The binder covers a surface of the mRNA interferase MazF6, from Gimesia panareensis, made mostly of strands and loops, where hydrophobic side chains lie among positively charged ones.

Target sequence: MQRSDVILVEIPYVGAAGSKIRPALVMQNDVLNAQLNETIIAEITSNTRQRFRDNNVLIEITTSEGRATGLLSDSLVRGNRLHTVPQSDIQRVIGSLSDSLMQQVEAAVNNALDC

The starting design is a 94-residue minibinder: QLREDEELDFSDPEFVRRMIELMRKYFGSFVSRDAIENFASSFAQYDLRGDRMTMSEVVQLMAFFFDDDDDNDPEKQKKLRKTLYEVFRVLLLQ

Predicted complex (target, then binder):
């Protein structure tokens, strides 16, 4: 896997016991991805109610860029929902974001972190 | 008796046809026929890449795309996954 890949990964529930497999976006740079046993991901949700927040990026599956992600419905990349996960927890790669979508995600993460 | 690592064959048109029929039975009009067909087509594309999905992966991904609300209500997600497992159990056993 590499930066911009959309992956299926096991992520713990926030504030509760357990975990589930869900889509996520690889954010960590590929030098570190090659050197470390962990990576940094941003969560993806299929709940688009918060699509206008500056910390979120809408992916529309009707566009060619959206279809390339492997996501099955319109989704948000959540720039405020970052995890460090073992690379061994990644089940598979299902697609990737375009450079244009990645630039939007970078802006959303910067918004969340006040950078 | 089904294992969660059982692989599903979305390239089989009879399996897909029965899946659509059962999904509409269990979920009624809340899930459109077109939406179910899109899921089946996408999963068949994953199978063509040589990465056939397990029942557990399919159920969790479908549950995610039907209603991803697990930050606030993980019991809703558990119920949805249980219903999806029942659909695939019926599909694979008879």
């Amino acid at each position: 896997m590499q930066r911009s890949d959309v992956i299926l990964v096991e992520i713990p529930y926030v504030g509760a016991a357990g975990s589930k497999i869900r889509p996520a976006l690889v954010m960590q740079n590929d030098v570190l991805n090659a050197q470390l046993n962990e990576t940094i991901i941003a969560e993806i949700t299929s709940n688009t109610r918060q699509r206008f927040r500056d910390n979120n990026v809408l992916i529309e599956i009707t566009t060619s860029e959206g279809r390339a992600t492997g996501l099955l419905s319109d989704s948000l990349v959540r720039g405020n929902r970052l995890h460090t996960v073992p690379q061994s927890d990644i089940q598979r790669v299902i697609g990737s974001l375009s450079d244009s979508l990645m630039q939007q995600v970078e802006a959303a993460v910067n918004n969340a972190l006040d950078c | 008796q089904l294992r969660e690592d059982e692989e599903l064959d979305f390239s089989d048109p009879e399996f897909v046809r029965r899946m659509i029929e059962l999904m509409r039975k269990y979920f009624g009009s809340f899930v459109s026929r077109d939406a179910i067909e899109n899921f089946a087509s996408s999963f068949a594309q994953y199978d063509l890449r040589g990465d056939r999905m397990t029942m557990s992966e399919v159920v969790q991904l479908m549950a995610f795309f039907f209603d991803d609300d697990d930050d606030n209500d993980p019991e809703k997600q558990k119920k949805l996954r249980k219903t999806l497992y029942e659909v695939f159990r019926v599909l694979l056993l008879q």

None of these binders has been made or assayed, so all structures and outcomes are predictions. Each round makes replacements in the parent sequence, the best design up to that point.

Problem: What does Q60L do in the binder's third helix?

Solution: The ranking stays about level, and the parent sequence is kept. Glutamine lies against target I21 and hydrogen bonds to its backbone. Leucine keeps only the packing, which suggests that this bond is dispensable.

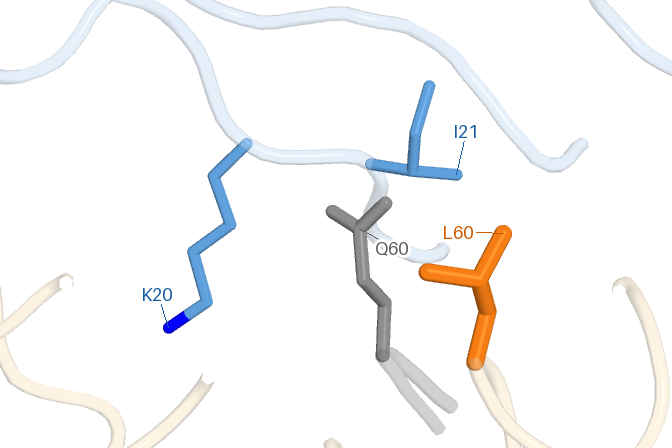
Q60L near target K20 and I21, with the old side chain gray, the new one orange and target residues blue. Throughout, dashed lines are the polar contacts of just the one model drawn; some don't hold up in repeat predictions, and the text doesn't count them.

Problem: How does Y46Q, in the second helix, fare?

Solution: It ranks higher and is carried forward. Tyrosine rests on target I94 and hydrogen bonds to the backbone of target G70. Glutamine gives up that bond but stays against I94, while binder R49 gains a bond to the I94 backbone. The slimmer side chain may let the binder settle better along this strand.

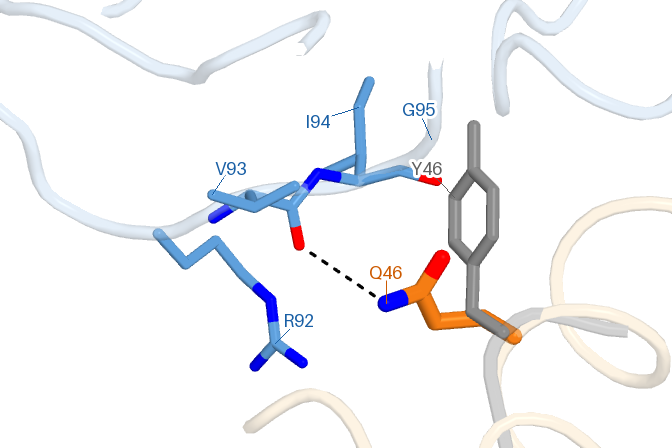
Y46Q near target R92, V93, I94 and G95, with the old binder overlaid on the new pose.

Problem: What follows from L61Q in the third helix?

Solution: Binding is predicted to weaken, so leucine stays. It nestles against target L72 and I94, whereas glutamine leaves both for target L8. A polar amide is probably a poor match for these hydrocarbon surroundings.

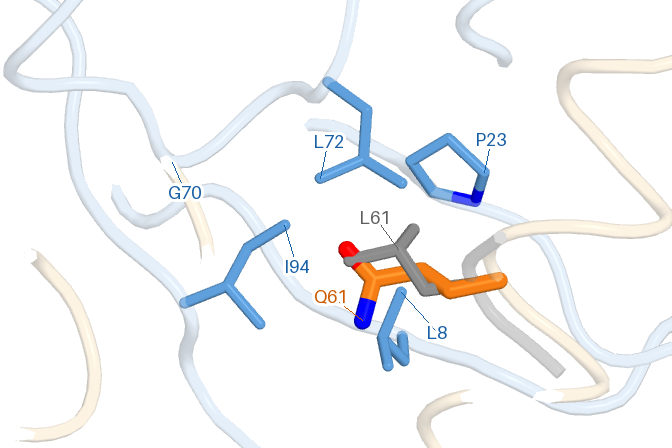
L61Q among target L8, P23, G70, L72 and I94.

Problem: What about F65I, a turn further along?

Solution: By the model, this design is far less likely to bind, and it is dropped. The phenylalanine ring spans target P23, S46, L71, L72 and S73. Isoleucine packs only against L72 and S73, though its backbone bonds to S46. It appears too short to fill the site.

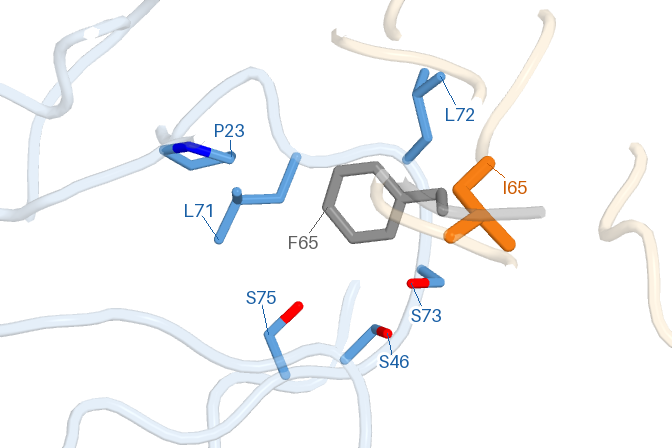
F65I among target P23, S46, L71, L72, S73 and S75.

Problem: How does Q45D, in the second helix, compare?

Solution: The ranking hardly moves, and the parent sequence stands. Glutamine only grazes target R67. Aspartate could in principle pair with that arginine, but the shorter side chain makes no lasting contact.

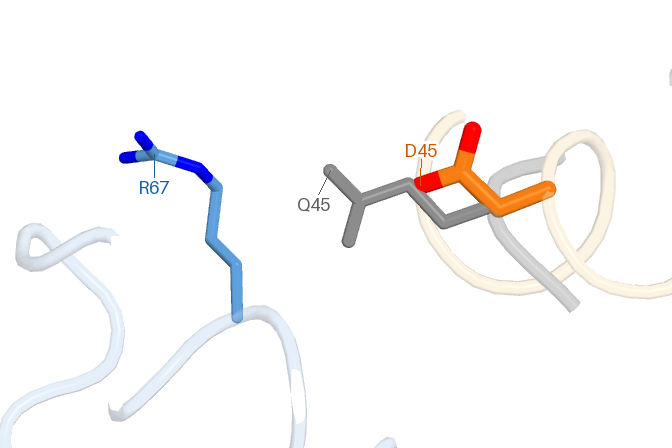
Q45D with target R67.

Problem: What happens with P74N in the fourth helix?

Solution: The design ranks lower and is set aside. Proline leans on target Y13, and asparagine loses that contact. Proline's rigidity may also help shape the exit from the binder's acidic loop just before it.

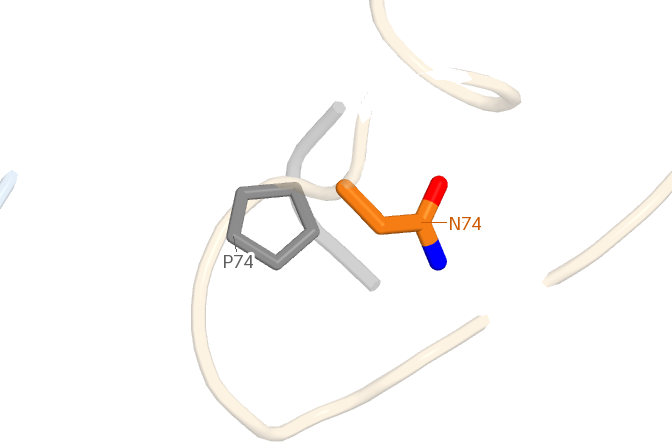
P74N, with the old binder overlaid on the new pose and no target residue close enough to draw.

Problem: What do N72M, in that loop, and Q77Y, in the fourth helix, do together?

Solution: They are predicted to strengthen binding, and both enter the parent sequence. Methionine abandons asparagine's contact with target Y13. Tyrosine, replacing a glutamine that merely brushes Y13, lies against target K20, whose long chain suits an aromatic ring.

The loop's salt bridges also rearrange: binder D67 and D70 gain target K20, while binder D69 switches from target R22 to R49, which binder D68 releases. Neither replacement can be credited alone.

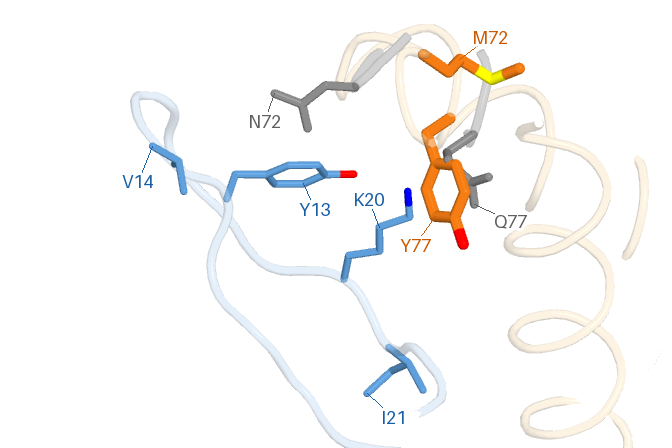
Q77Y and N72M near target Y13, V14, K20 and I21.

Problem: How does F43A, in the second helix, fare alongside Q60L?

Solution: The pair ranks far lower and is discarded. Alanine still touches target L72, and leucine target I21, but binder residues 51 to 53 let go of target R92. Since Q60L was neutral earlier, losing the large ring is the likelier cause, though F43A is not tried alone.

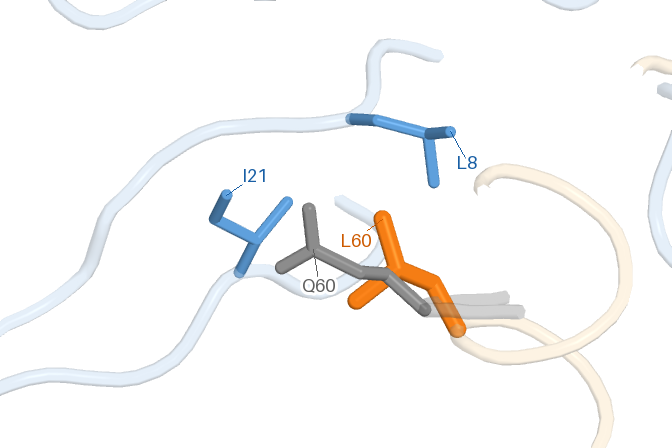
Q60L near target L8 and I21.

Problem: What is the effect of D73S in the acidic loop?

Solution: Predicted binding weakens sharply, so aspartate remains. Neither side chain has a steady partner on the target, yet the binder changes position, and its F39, Q46 and D51 lose contacts with target L72, I94 and R92, respectively. Aspartate may stabilize the start of the fourth helix, but the contacts cannot establish that.

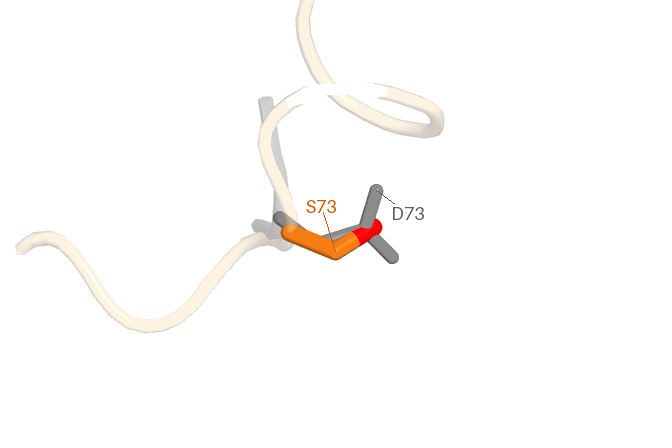
D73S, with no target residue close enough to draw.

Problem: What comes of V90E, late in the fourth helix?

Solution: The model makes this design more likely to bind, and it becomes the parent sequence. Neither valine nor glutamate engages the target. Elsewhere, binder F64 gains packing against target K20 and T45, and the backbone of binder D69 bonds to target N47. Any benefit seems indirect, and the contacts leave its origin unclear.

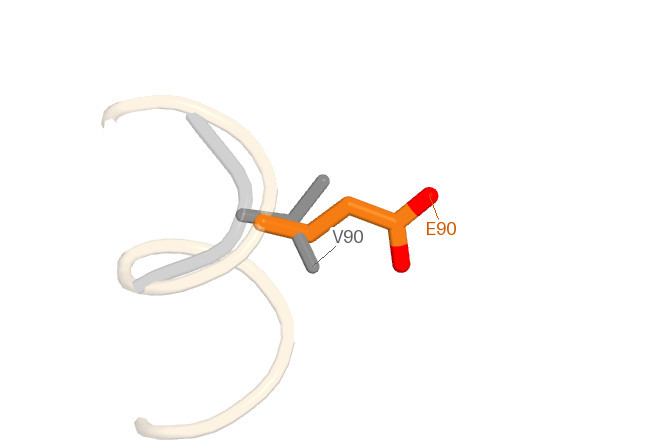
V90E, with no target residue near enough to be shown.

Problem: How does L61Q fare in this parent sequence?

Solution: It ranks far lower and is rejected. Glutamine touches target L8 and L72 and bonds to the backbone of target G70, but loses target I94. Binder F65 also slips off target P23 and L71. The added bond apparently cannot repay the lost hydrophobic packing.

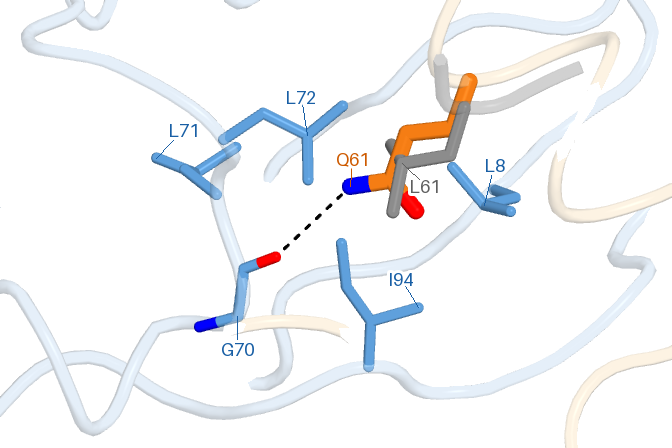
L61Q among target L8, G70, L71, L72 and I94.

Problem: What does D69A do in the acidic loop?

Solution: Weaker binding is predicted, and aspartate is retained. It forms a salt bridge with target R49 and bonds through its backbone to target N47. Alanine only skims both, and the missing charge plausibly accounts for the decline.

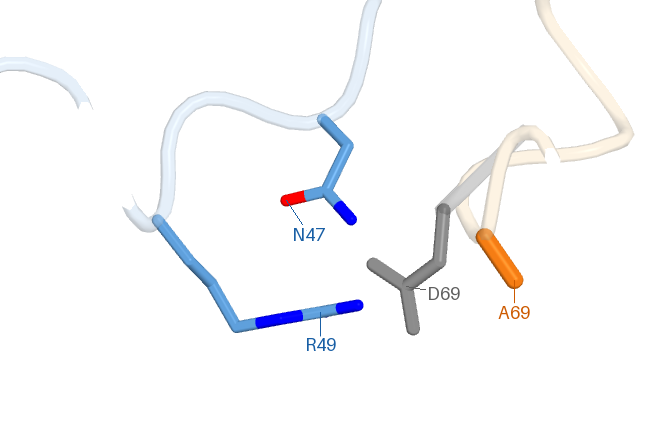
D69A with target N47 and R49.

Problem: What results from E57D with Q60Y, both in the third helix?

Solution: This pair ranks lower and is not kept. Aspartate preserves glutamate's salt bridge to target R92 and adds a hydrogen bond to target Q91. Tyrosine keeps target I21 and also reaches Q91. However, binder F65 loses target P23 and S46, so gains at the edge may come at the centre's expense.

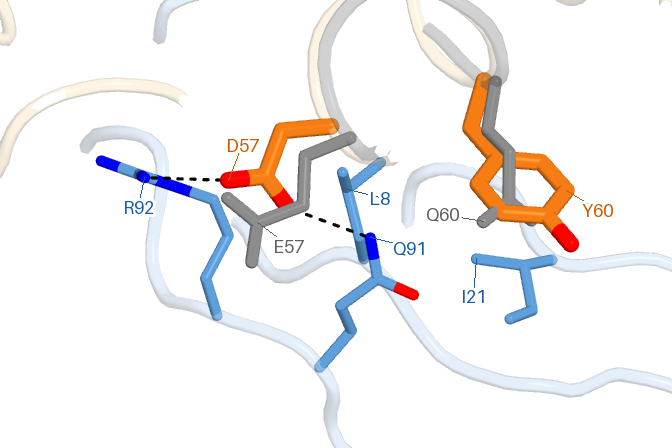
E57D and Q60Y near target L8, I21, Q91 and R92.

Problem: And Q60Y alone?

Solution: The design is far less likely to bind, by the model, and glutamine stays. Tyrosine still meets target I21, but binder Q46 loses its bond to the backbone of target I94, and binder F65 loses target P23. As leucine was tolerated earlier, the ring's bulk may be the difficulty.

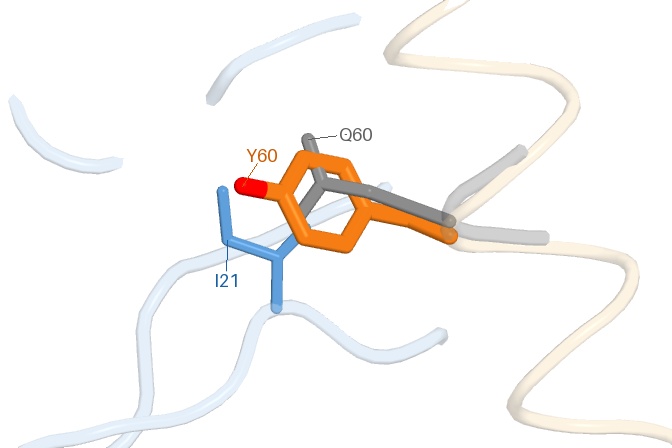
Q60Y beside target I21.

Problem: How do Q45D and L61Q fare in combination?

Solution: They rank far lower, and neither is adopted. Aspartate again misses target R67, while glutamine trades target I94 for bonds to the backbones of target G70 and L72. The binder moves, taking its F39 and F43 off L72. The earlier single replacements point to L61Q as the main cause.

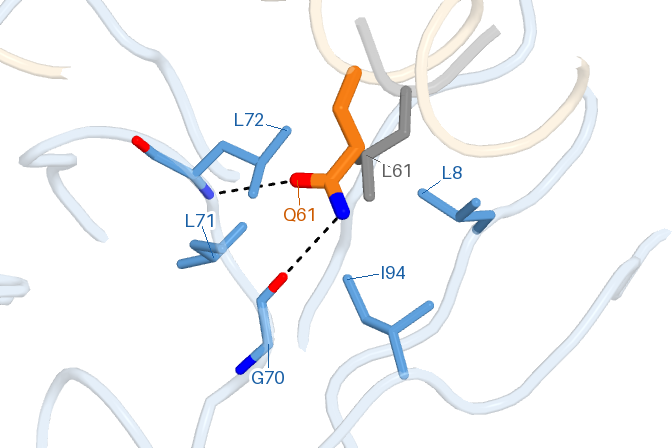
L61Q with target L8, G70, L71, L72 and I94.

Problem: What happens when N38K, in the second helix, accompanies E57D?

Solution: A large loss of binding is predicted, so the parent sequence holds. Binder position 38 has no stable target contact with either side chain, and aspartate still pairs with target R92. Yet the binder sits differently, and its D51 and M53 lose R92. This round cannot divide the blame.

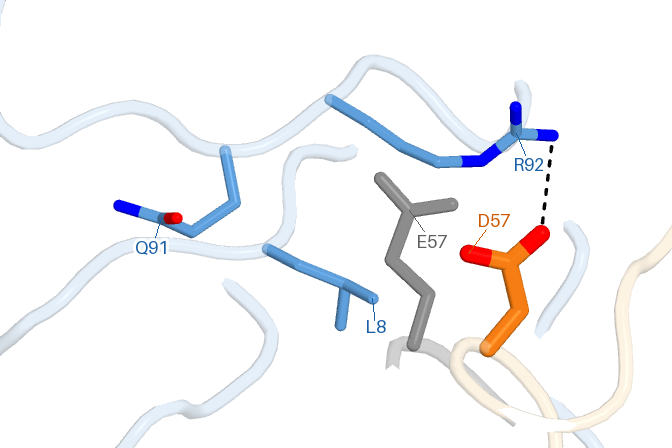
E57D near target L8, Q91 and R92.

Problem: What does E57D do by itself?

Solution: It ranks far lower and is left out. The salt bridge to target R92 survives, but binder D67 and D69 lose backbone bonds to target S46 and N47. Glutamate's extra length may allow the bridge without disturbing the fit. The contacts do not settle why E57D and Q60Y each fare worse alone than together, although only the pair engages target Q91.

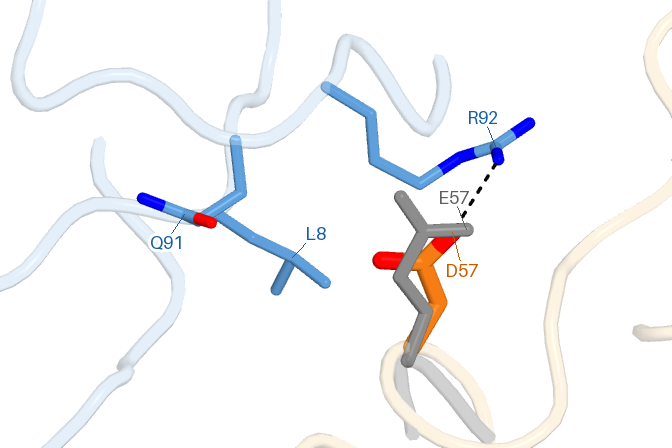
E57D with target L8, Q91 and R92.

Problem: What is the outcome of D69N with Y77Q?

Solution: Modelled binding is much weaker, and both are discarded. Asparagine hydrogen bonds to target N47 but, being uncharged, forfeits the salt bridge to target R49. Glutamine scarcely reaches target K20, where tyrosine lay. Both losses may contribute.

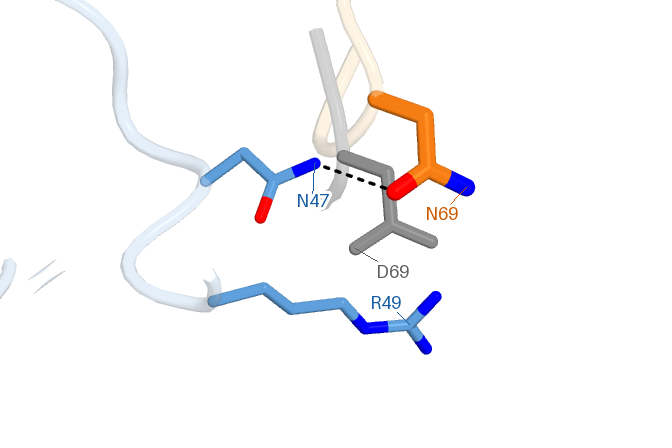
D69N with target N47 and R49.

The best design overall carries Y46Q, N72M, Q77Y and V90E. It ranks far higher than the start, and its interface is predicted with confidence.

Final sequence: QLREDEELDFSDPEFVRRMIELMRKYFGSFVSRDAIENFASSFAQQDLRGDRMTMSEVVQLMAFFFDDDDDMDPEKYKKLRKTLYEVFRELLLQ

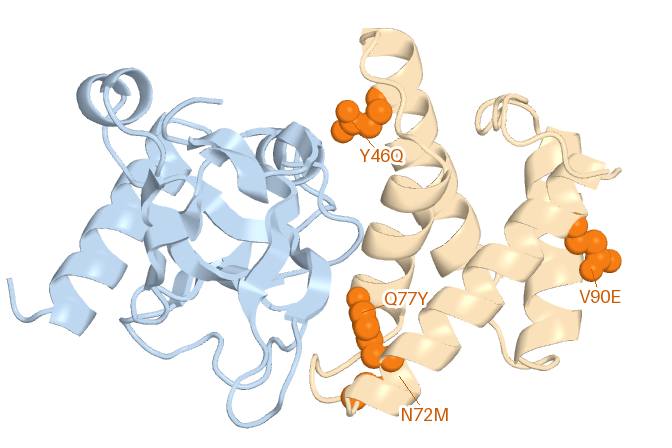
The final complex, with the target pale blue, the binder pale orange and side chains that differ from the start as orange spheres.

For this target, the predictions favor a hydrophobic centre: binder F39, F43 and L61 around target L72, and the rings of binder F64 and F65 over target P23 and its neighbours. On one flank, they favor binder Q46 against target I94 and a full-length glutamate at binder 57 paired with target R92. On the other, they favor an acidic loop, with binder D67, D69 and D70 meeting target K20, R22 and R49, followed by binder P74 against target Y13. Binder Y77 against target K20 is also favored, though it is never tested in isolation.

The models argue against glutamine at binder 61, isoleucine at 65, tyrosine at 60, aspartate at 57, removing the charge at 69 and probably alanine at 43. They also favor binder D73 and E90, which have no steady target contact, so positions outside the interface deserve care too.